How an antibody Fv meets ATP phosphoribosyltransferase

The binder covers a patch where two helices of the target lie side by side, with short stretches of strand and loop at the edge. The patch is mixed in character: basic side chains on one helix, acidic and polar ones on the other, and a few greasy spots between. The target is ATP phosphoribosyltransferase from Pseudomonadota, possibly a single domain of it, an enzyme that begins histidine biosynthesis. All structures and outcomes here are computed, not measured, so real binding could turn out differently.

The target sequence is: MLARRIQSVQQAQERKYIVFHAPKSALERIAQKLPGAESPTILPLPGSSDKVAVHVVSSERVFWNTLETIQELGASSILVLPIEKMLE
The starting Fv, heavy chain then light chain, is: VH: DVQLQESGPSLVKPSQTLSLTCSVTGDPNIGRLWSWIRKFPGNRLEYMGYVDDDGDTLYNPSLKSRISITRDTSKNQYYLDLNSVTTEDTATYYCANGRLDYWGQGTLVTVSA VL: DIVLTQSPATLSVTPGNSVSLSCRASQSVSNYFHWYQQKSHESPRLLIKAASTRISGIPSRFSGSGSGTDFTLSINSVETEDFGMYFCQQSLDLPKTFGGGTKLEIK

In silico complex, binder last:
Amino acid sequence: MLARRIQSVQQAQERKYIVFHAPKSALERIAQKLPGAESPTILPLPGSSDKVAVHVVSSERVFWNTLETIQELGASSILVLPIEKMLE
Amino acid sequence: DVQLQESGPSLVKPSQTLSLTCSVTGDPNIGRLWSWIRKFPGNRLEYMGYVDDDGDTLYNPSLKSRISITRDTSKNQYYLDLNSVTTEDTATYYCANGRLDYWGQGTLVTVSA
Amino acid sequence: DIVLTQSPATLSVTPGNSVSLSCRASQSVSNYFHWYQQKSHESPRLLIKAASTRISGIPSRFSGSGSGTDFTLSINSVETEDFGMYFCQQSLDLPKTFGGGTKLEIK
């Protein structure tokens, strides 16, 4: 019981920097699936009016199934990076 | 070694509801969105919609309020209901994952009086 | 809806020769574009994803090219098992849409 609670707290506190490409038309549906994706950074991609780069800091642990879901919604080139330091 | 298989009636009368089941066996992590597609006589394919793990759906506007896609997560089964069918709904119906790289074998449904 | 127009509708070829199948989208789909093969009495089989990425297990004689609105599936040295229907499909916008198909048949 105690070990599960410690693991659950550690997992909930783990934050990641997530970067991917996505169709503009899919951004709302993708954002609904990402924890803490209320204010993602959206960057234009050279030569593409239909696709953008998306950068977001997760508010919670990111699960493998969440990444699979956004991939099926149209996300591609998905990177999940650790955050060494963060100031808010 | 993922398998998808459609099941349900092969004949439905006009104005009734067409109801099909997609059963998924093997690795359950191969898909998060589960889709229905149909192929009309003459080789026209139509994407019908999907359901995801949260029960969220997206439907082709051409089907409007006639379509319902649902799931039973405990059984790895996905369901298609198409209301008020006409002979124009005669097609081979397929289930597939969200990326459409895994397909069932298809089931022919004929709508006839 | 994004309309995909495939040409030609039918393509007759002698085994050993090469062919190209065309698909044009009514608007840019970037590389959210895929090719399928469907043989008689079989389900569609994904050949090429993302315009040019061949699926594992698909012979190297199949290749895809193009981006935006104009896409091509090339089959170098067609074999007898390649005859059947070929469909293009876009996944940029919903609903996902398919082309009308090209029938590849023996000459």
């Amino acid at each position: 019981m105690l070990a599960r609670r410690i693991q659950s707290v550690q997992q909930a506190q783990e934050r990641k920097y997530i970067v991917f490409h996505a169709p503009k038309s899919a951004l709302e549906r993708i954002a609904q699936k990402l924890p803490g994706a209320e204010s993602p950074t959206i960057l234009p991609l050279p030569g593409s009016s239909d696709k953008v780069a998306v950068h977001v800091v997760s508010s919670e642990r990111v699960f493998w199934n969440t990444l699979e879901t956004i991939q099926e919604l149209g996300a591609s080139s998905i990177l999940v990076l650790p955050i060494e330091k963060m100031l808010e | 070694d993922v398998q998808l298989q459609e099941s349900g009636p092969s004949l439905v009368k006009p104005s009734q509801t067409l109801s099909l089941t997609c059963s998924v066996t093997g690795d359950p992590n191969i898909g998060r969105l589960w889709s229905w597609i149909r192929k009309f006589p003459g080789n026209r394919l139509e994407y019908m919609g999907y359901v995801d793990d949260d029960g969220d759906t997206l439907y082709n506007p051409s089907l409007k309020s006639r379509i319902s896609i649902t799931r039973d997560t405990s059984k790895n089964q996905y369901y298609l209901d198409l209301n008020s069918v006409t002979t124009e709904d005669t097609a081979t119906y397929y289930c597939a994952n969200g990326r459409l790289d895994y397909w069932g074998q298809g089931t022919l449904v004929t709508v006839s009086a | 809806d994004i309309v995909l127009t495939q040409s030609p509708a039918t393509l007759s070829v002698t085994p050993g020769n090469s062919v190209s199948l065309s698909c044009r989208a009514s608007q840019s789909v970037s590389n959210y574009f895929h090719w399928y093969q469907q043989k008689s009495h079989e389900s569609p089989r994904l050949l090429i994803k993302a315009a040019s990425t061949r699926i594992s297990g698909i012979p190297s004689r199949f290749s895809g090219s193009g981006s935006g609105t104009d896409f091509t599936l090339s089959i170098n040295s067609v074999e007898t098992e390649d005859f059947g229907m070929y469909f293009c499909q876009q996944s940029l916008d919903l609903p996902k849409t398919f082309g009308g198909g090209t029938k590849l048949e023996i000459k």

Numbers run sequentially along each chain. On the target, one helix offers R29 and K33, and the other offers N65, E68, T69, Q71, E72 and L73. The heavy chain spans both, with R32 and L33 near E72 and with D52, D54 and D56 all paired with K33. The light chain sits by P23, S25, D50, K51 and G74. Each step below tests two swaps together on the template, the best design so far, and only a pair predicted to do better is carried forward.

1. What happens with heavy-chain R to Y at position 99 and light-chain N to D at position 31? Heavy-chain R99 hydrogen-bonds to the target's Q71 and packs against E72, while light-chain N31 only grazes K51. Predicted affinity is higher, and both swaps join the template. Y99 keeps the contacts R99 had, and D31 has no steady contact. Nearby, heavy-chain R32 trades packing on T69 for a hydrogen bond to it. These contacts do not explain the gain, and the pair leaves it unclear which swap matters.

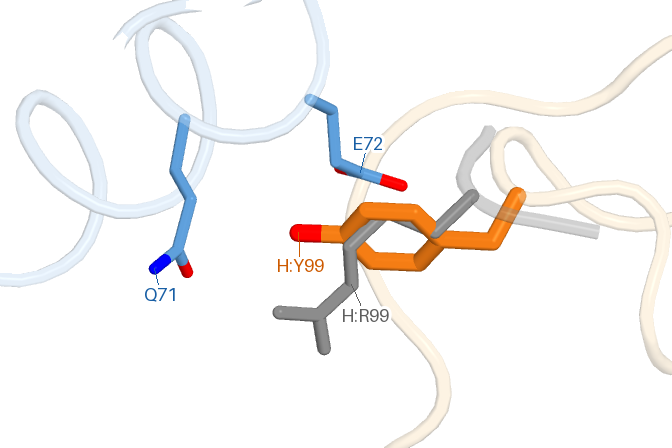
Heavy-chain R to Y at position 99, with the old side chain in gray, the new one in orange and the target's Q71 and E72 in blue. Only one of the repeated predictions is pictured each time, with dashes for its possible hydrogen bonds; some don't hold up in repeat predictions, and the text doesn't count them.

2. How does the template respond to heavy-chain D to S at position 56 and L to F at position 58? D56 forms a salt bridge with the target's K33, and L58 packs on R29. The pair is predicted to bind far more weakly, so the template stays. S56 merely brushes K33, F58 finds no steady partner, and the pose shifts. Serine has no charge to offer a lysine, which probably accounts for part of the loss.

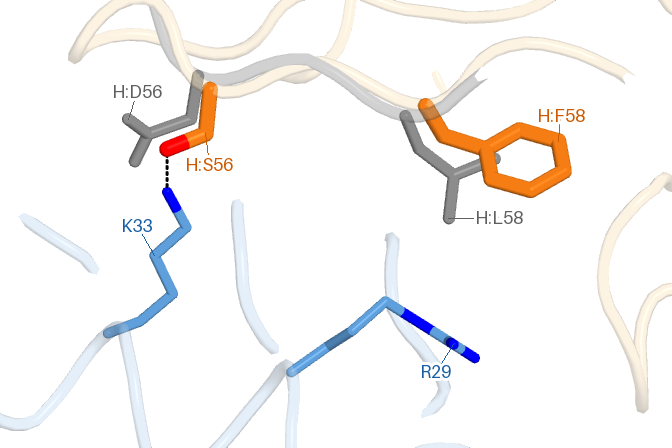
Heavy-chain D to S at position 56 and L to F at position 58, with the target's R29 and K33.

3. Can heavy-chain Y to L at position 99 and light-chain S to G at position 30 serve here? Y99 hydrogen-bonds to the target's Q71 and packs on E72; light-chain S30 lies lightly against D50 and K51. Predicted affinity falls, and the template is unchanged. L99 still packs on E72 but loses the bond to Q71, even as heavy-chain R32 gains a salt bridge with E68. A greasy leucine is likely a poor match for such polar neighbors, though the glycine may contribute.

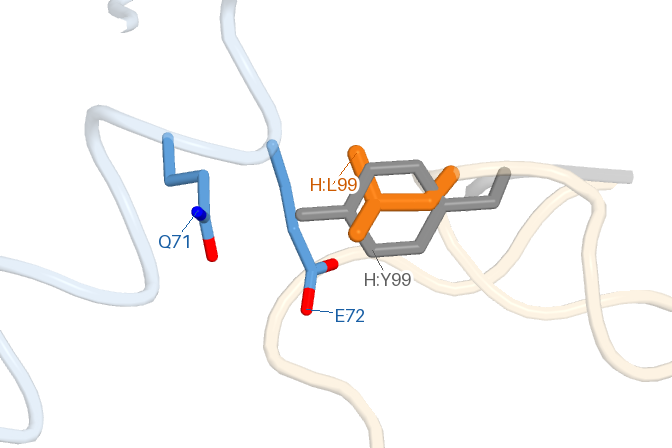
Heavy-chain Y to L at position 99, with the target's Q71 and E72.

4. What do heavy-chain G to N at position 31 and R to K at position 32 do? G31 just touches the target's E72. R32 is far busier: its side chain bonds to the backbone of N65 and to T69 and packs on N65 and E68, while its own backbone bonds to E72. The swaps are predicted to impair binding severely and are dropped. Neither new residue settles into a reliable position. Lysine keeps the positive charge but has fewer hydrogen-bonding groups than arginine, a possible reason for the loss.

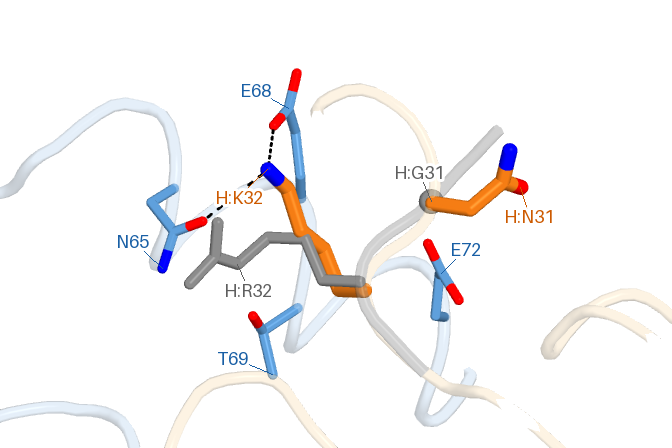
Heavy-chain R to K at position 32 and G to N at position 31, with the target's N65, E68, T69 and E72.

5. How do heavy-chain D to S at position 54 and G to F at position 98 fare? D54 holds a salt bridge with the target's K33, and G98 sits lightly against E72. Predicted affinity drops steeply, and the template stands. The binder now docks differently, with S54 near P44 and F98 against E28. Losing an acid opposite K33 and adding bulk at a glycine could each disturb the fit; the pair cannot separate them.

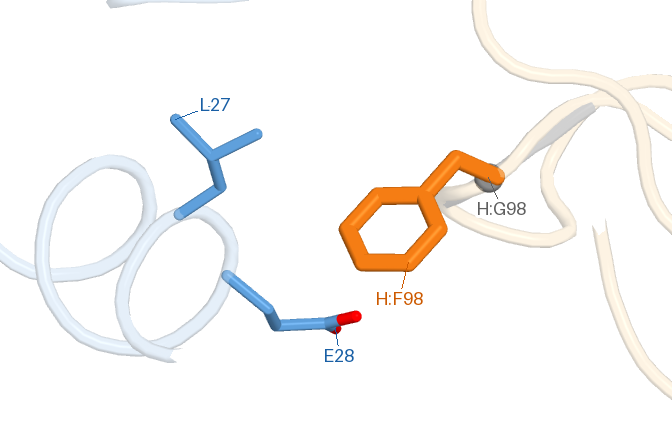
Heavy-chain G to F at position 98, with the old binder laid onto the new pose and the target's L27 and E28.

6. Would heavy-chain I to V at position 30 and light-chain S to M at position 30 suit the patch? Heavy-chain I30 brushes the target's E72, and light-chain S30 brushes D50 and K51. The pair is predicted to bind more weakly, so neither swap is kept. M30 does pack on D50 and K51, but light-chain S28 loses its hydrogen bond to D50, and V30 has no steady contact. Greasy methionine is probably an awkward neighbor for two charged residues.

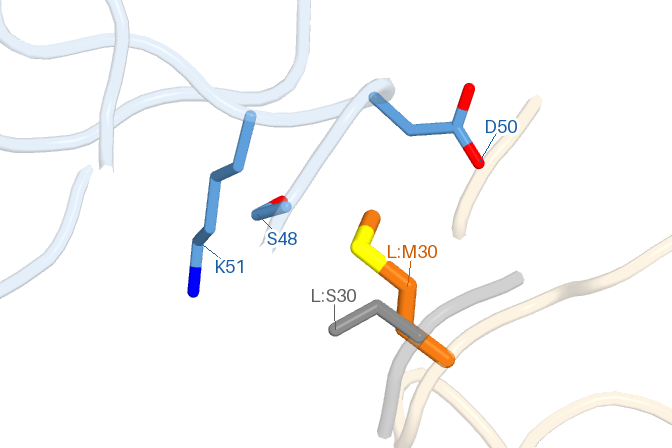
Light-chain S to M at position 30, with the target's S48, D50 and K51.

7. What follows from heavy-chain Y to W at position 50 and light-chain V to K at position 29? Y50 rests lightly on the target's R29 and L73, and V29 on D50. Predicted affinity is lower, and the template remains. W50 packs on T69, E72 and L73, yet the pose shifts and the backbones of heavy-chain R32 and L33 lose their bonds to E72. The larger tryptophan may crowd that loop out of place; K29 makes no steady contact.

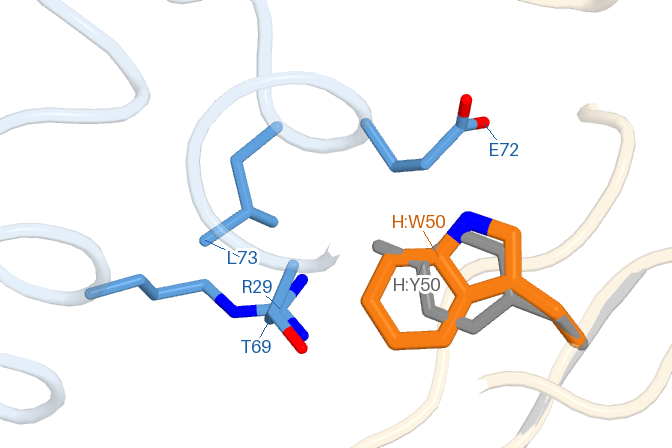
Heavy-chain Y to W at position 50, with the old binder laid onto the new pose and the target's R29, T69, E72 and L73.

8. How do heavy-chain T to S at position 57 and light-chain D to K at position 93 change the picture? T57 barely reaches the target's R29, and D93 barely reaches S25. The swaps are predicted to weaken binding greatly, and the template holds. S57 gains a backbone hydrogen bond to R29, while K93 stays loosely beside S25. So large a drop is not explained by the contacts, though a positive charge at position 93 may be unwelcome with basic R29 in the neighborhood.

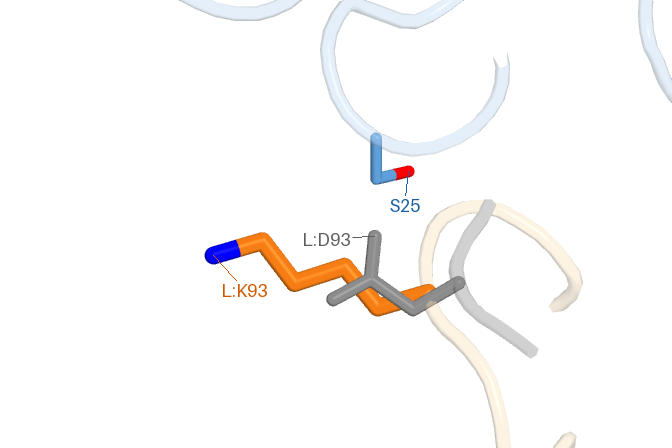
Light-chain D to K at position 93, with the target's S25.

9. What if lysine enters both chains, with heavy-chain R to K at position 32 and light-chain Y to K at position 32? Heavy-chain R32 has the network on N65, E68, T69 and E72 described earlier. Light-chain Y32 packs on the target's P23, K51 and G74 and bonds to the backbone of G74. Predicted affinity falls sharply, leaving the template as it was. Neither lysine takes a dependable position. On the light chain, the swap removes an aromatic ring and puts a positive charge near K51, a likely source of trouble.

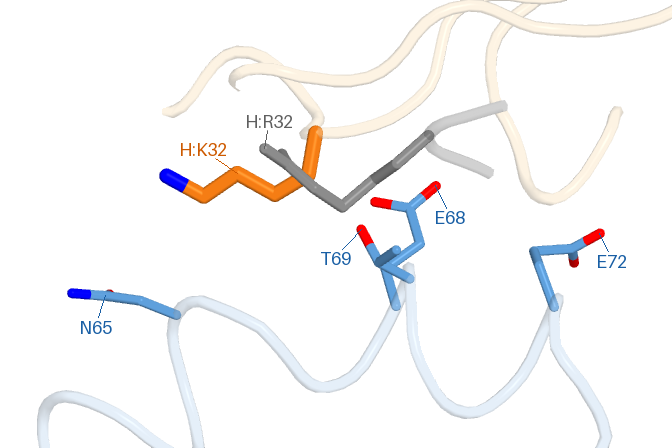
Heavy-chain R to K at position 32, with the target's N65, E68, T69 and E72.

10. How does the heavy chain take L to N at position 33 and D to Y at position 54? L33 packs on the target's E72 and bonds to it through its backbone; D54 pairs with K33. The result is predicted to bind much more weakly, and both swaps are set aside. The model places neither new residue with confidence. Tyrosine lacks the negative charge that faces K33, which may be part of the cause, but polar asparagine could matter as well.

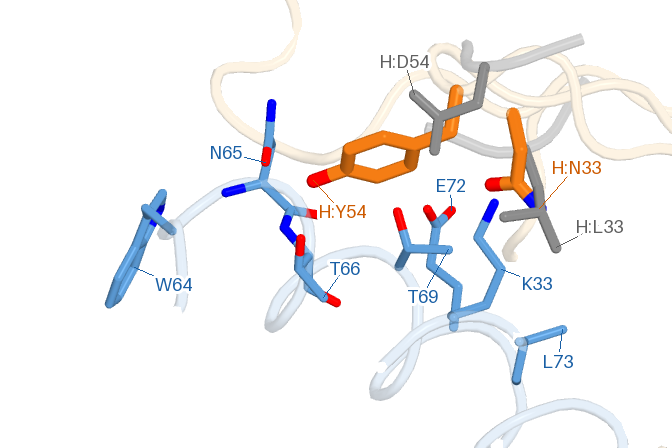
Heavy-chain L to N at position 33 and D to Y at position 54, with the variant laid onto the earlier design's pose and the target's K33, W64, N65, T66, T69, E72 and L73.

11. Is there space for heavy-chain L to F at position 33 and G to Y at position 98? L33 makes its packing and backbone contacts with the target's E72, and G98 lies close to the same residue. The two swaps are predicted to impair binding badly, so the template carries on unchanged. The positions of F33 and Y98 are both uncertain. Two larger aromatic side chains beside E72 are probably too much bulk for this spot.

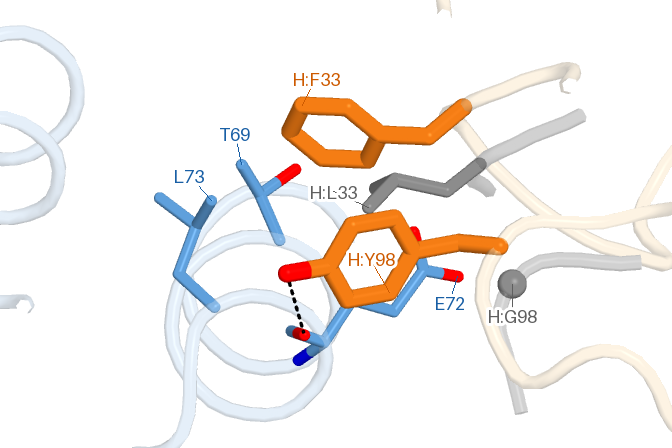
Heavy-chain L to F at position 33 and G to Y at position 98, with the target's T69, E72 and L73.

12. What do heavy-chain L to I at position 58 and light-chain S to E at position 28 bring? L58 packs on the target's R29, and light-chain S28 hydrogen-bonds to D50. Predicted affinity is far lower, and the template is kept. I58 still packs on R29, but E28 has no steady contact. A negative glutamate would tend to repel the negative D50, the likelier cause of the two, though not an isolated one.

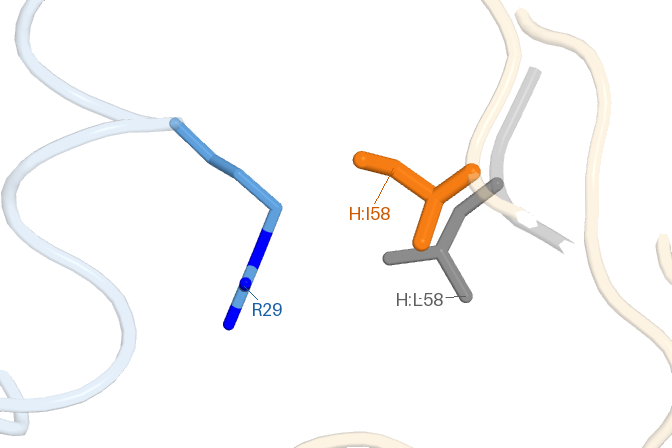
Heavy-chain L to I at position 58, with the target's R29.

13. How does the light chain cope with V to I at position 29 and D to Y at position 93? V29 lightly touches the target's D50, and D93 lightly touches S25. The pair is predicted to bind much more weakly and goes no further. Neither I29 nor Y93 is placed reliably, so there are no contacts to reason from. The bulk of tyrosine at the edge of the interface is one possible cause.

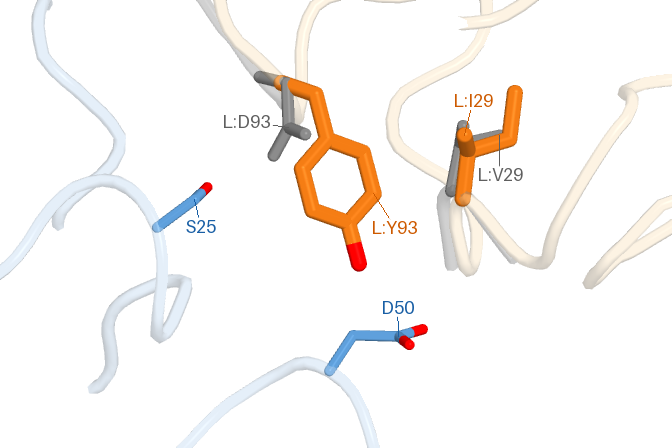
Light-chain D to Y at position 93 and V to I at position 29, with the variant laid onto the earlier design's pose and the target's S25 and D50.

14. What becomes of heavy-chain Y to R at position 99, a return to the starting residue, with light-chain P to V at position 95? Y99 bonds to the target's Q71 and packs on E72, while P95 touches nothing steadily. Predicted affinity is about level, so the template stays. R99 packs on E72 without the bond to Q71, and V95 is as detached as P95. Heavy-chain Y50 gains a hydrogen bond to R29, while light-chain S28 loses its bond to D50. Gains and losses may roughly cancel.

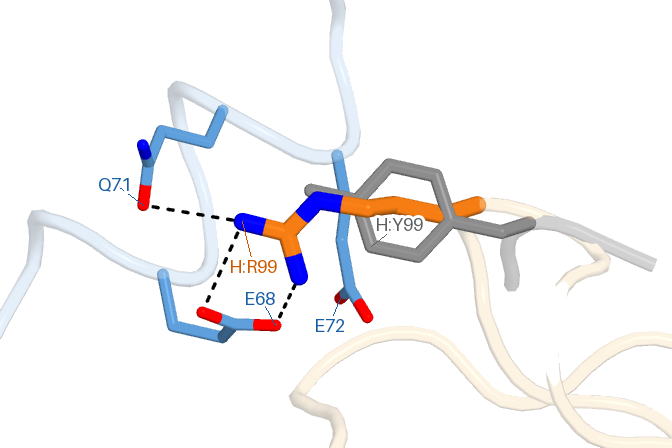
Heavy-chain Y to R at position 99, with the target's E68, Q71 and E72.

15. And heavy-chain G to S at position 31, again with light-chain P to V at position 95? G31 only grazes the target's E72, and P95 has no steady contact. The pair is predicted to improve binding, and both swaps enter the template. S31 hydrogen-bonds to E72, heavy-chain R32 forms a salt bridge with E68, and L33 packs on L73. V95 still touches nothing. A small polar side chain plausibly suits acidic E72, but the credit is not isolated.

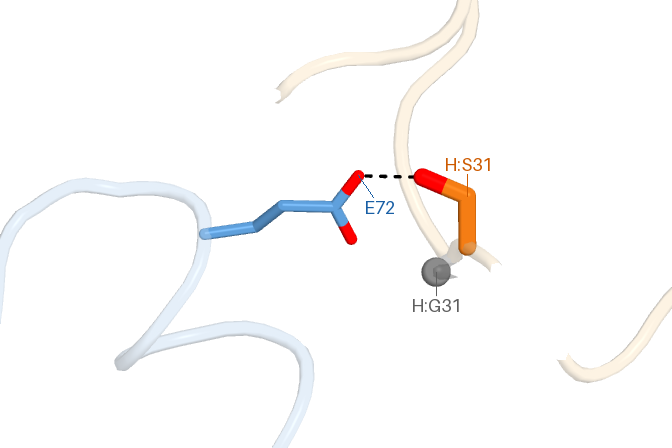
Heavy-chain G to S at position 31, with the target's E72.

16. Does it matter if heavy-chain S becomes H at position 31 and light-chain D becomes S at position 93? S31 hydrogen-bonds to the target's E72, and D93 lies loosely by S25. Predicted affinity hardly moves, and the template is retained. H31 only skims E72, and the backbone of heavy-chain G98 loses its bond there, while R32 now packs on E72. S93 stays near S25. Again, the contacts lost and gained may offset each other.

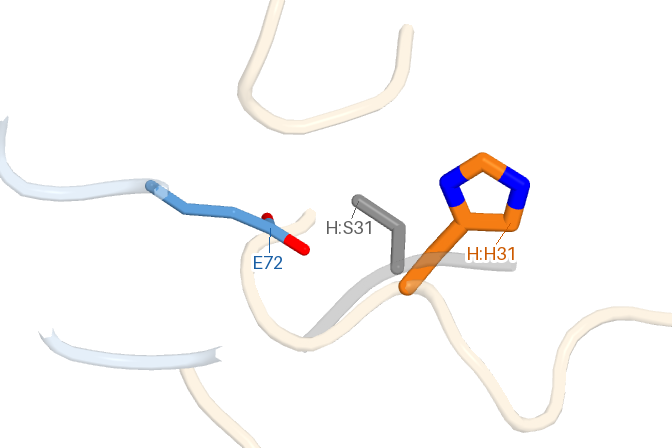
Heavy-chain S to H at position 31, with the target's E72.

The best design is therefore the template from step 15, with heavy-chain S31 and Y99 and light-chain D31 and V95. Its predicted affinity is far higher than the starting design's, and its modelled interface is held with moderate confidence.

The final sequence, heavy chain then light chain, is: VH: DVQLQESGPSLVKPSQTLSLTCSVTGDPNISRLWSWIRKFPGNRLEYMGYVDDDGDTLYNPSLKSRISITRDTSKNQYYLDLNSVTTEDTATYYCANGYLDYWGQGTLVTVSA VL: DIVLTQSPATLSVTPGNSVSLSCRASQSVSDYFHWYQQKSHESPRLLIKAASTRISGIPSRFSGSGSGTDFTLSINSVETEDFGMYFCQQSLDLVKTFGGGTKLEIK

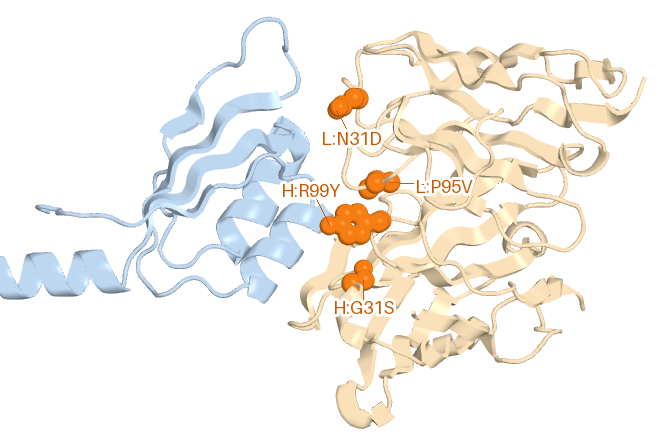
The whole final complex, with the target in pale blue, the binder in pale orange and the side chains that differ from the start as orange spheres.

What does this target want from a binder? The predictions favor acids facing K33: heavy-chain D54 and D56 each appear only in losing pairs when replaced, and D52, never tested, makes the same pairing. Beside E72, they favor arginine at heavy-chain position 32 and leucine at 33. Lysine at 32 fails with two different partners, as do asparagine and phenylalanine at 33, though never alone. Heavy-chain G98 is best left small, since both aromatic replacements come with large predicted losses.

Other positions are more forgiving. Tyrosine and arginine at heavy-chain position 99 look similar, while leucine looks worse. Serine at heavy-chain position 31 arrives with a gain, yet histidine does about as well, so its bond to E72 may not be decisive. Nor does a salt bridge from R32 to E68 guarantee success, since it also appears in weaker variants.

On the light chain, the predictions favor keeping aromatic Y32 against P23, K51 and G74, and a small polar residue at positions 28 and 30 near D50. Avoid an acid at 28, and lysine or tyrosine at 93, where serine seems tolerable. L92 and L94 supply greasy contacts but were never varied. Because every step changes two residues, these are leanings rather than rules, and single swaps would be the clearest way to test them.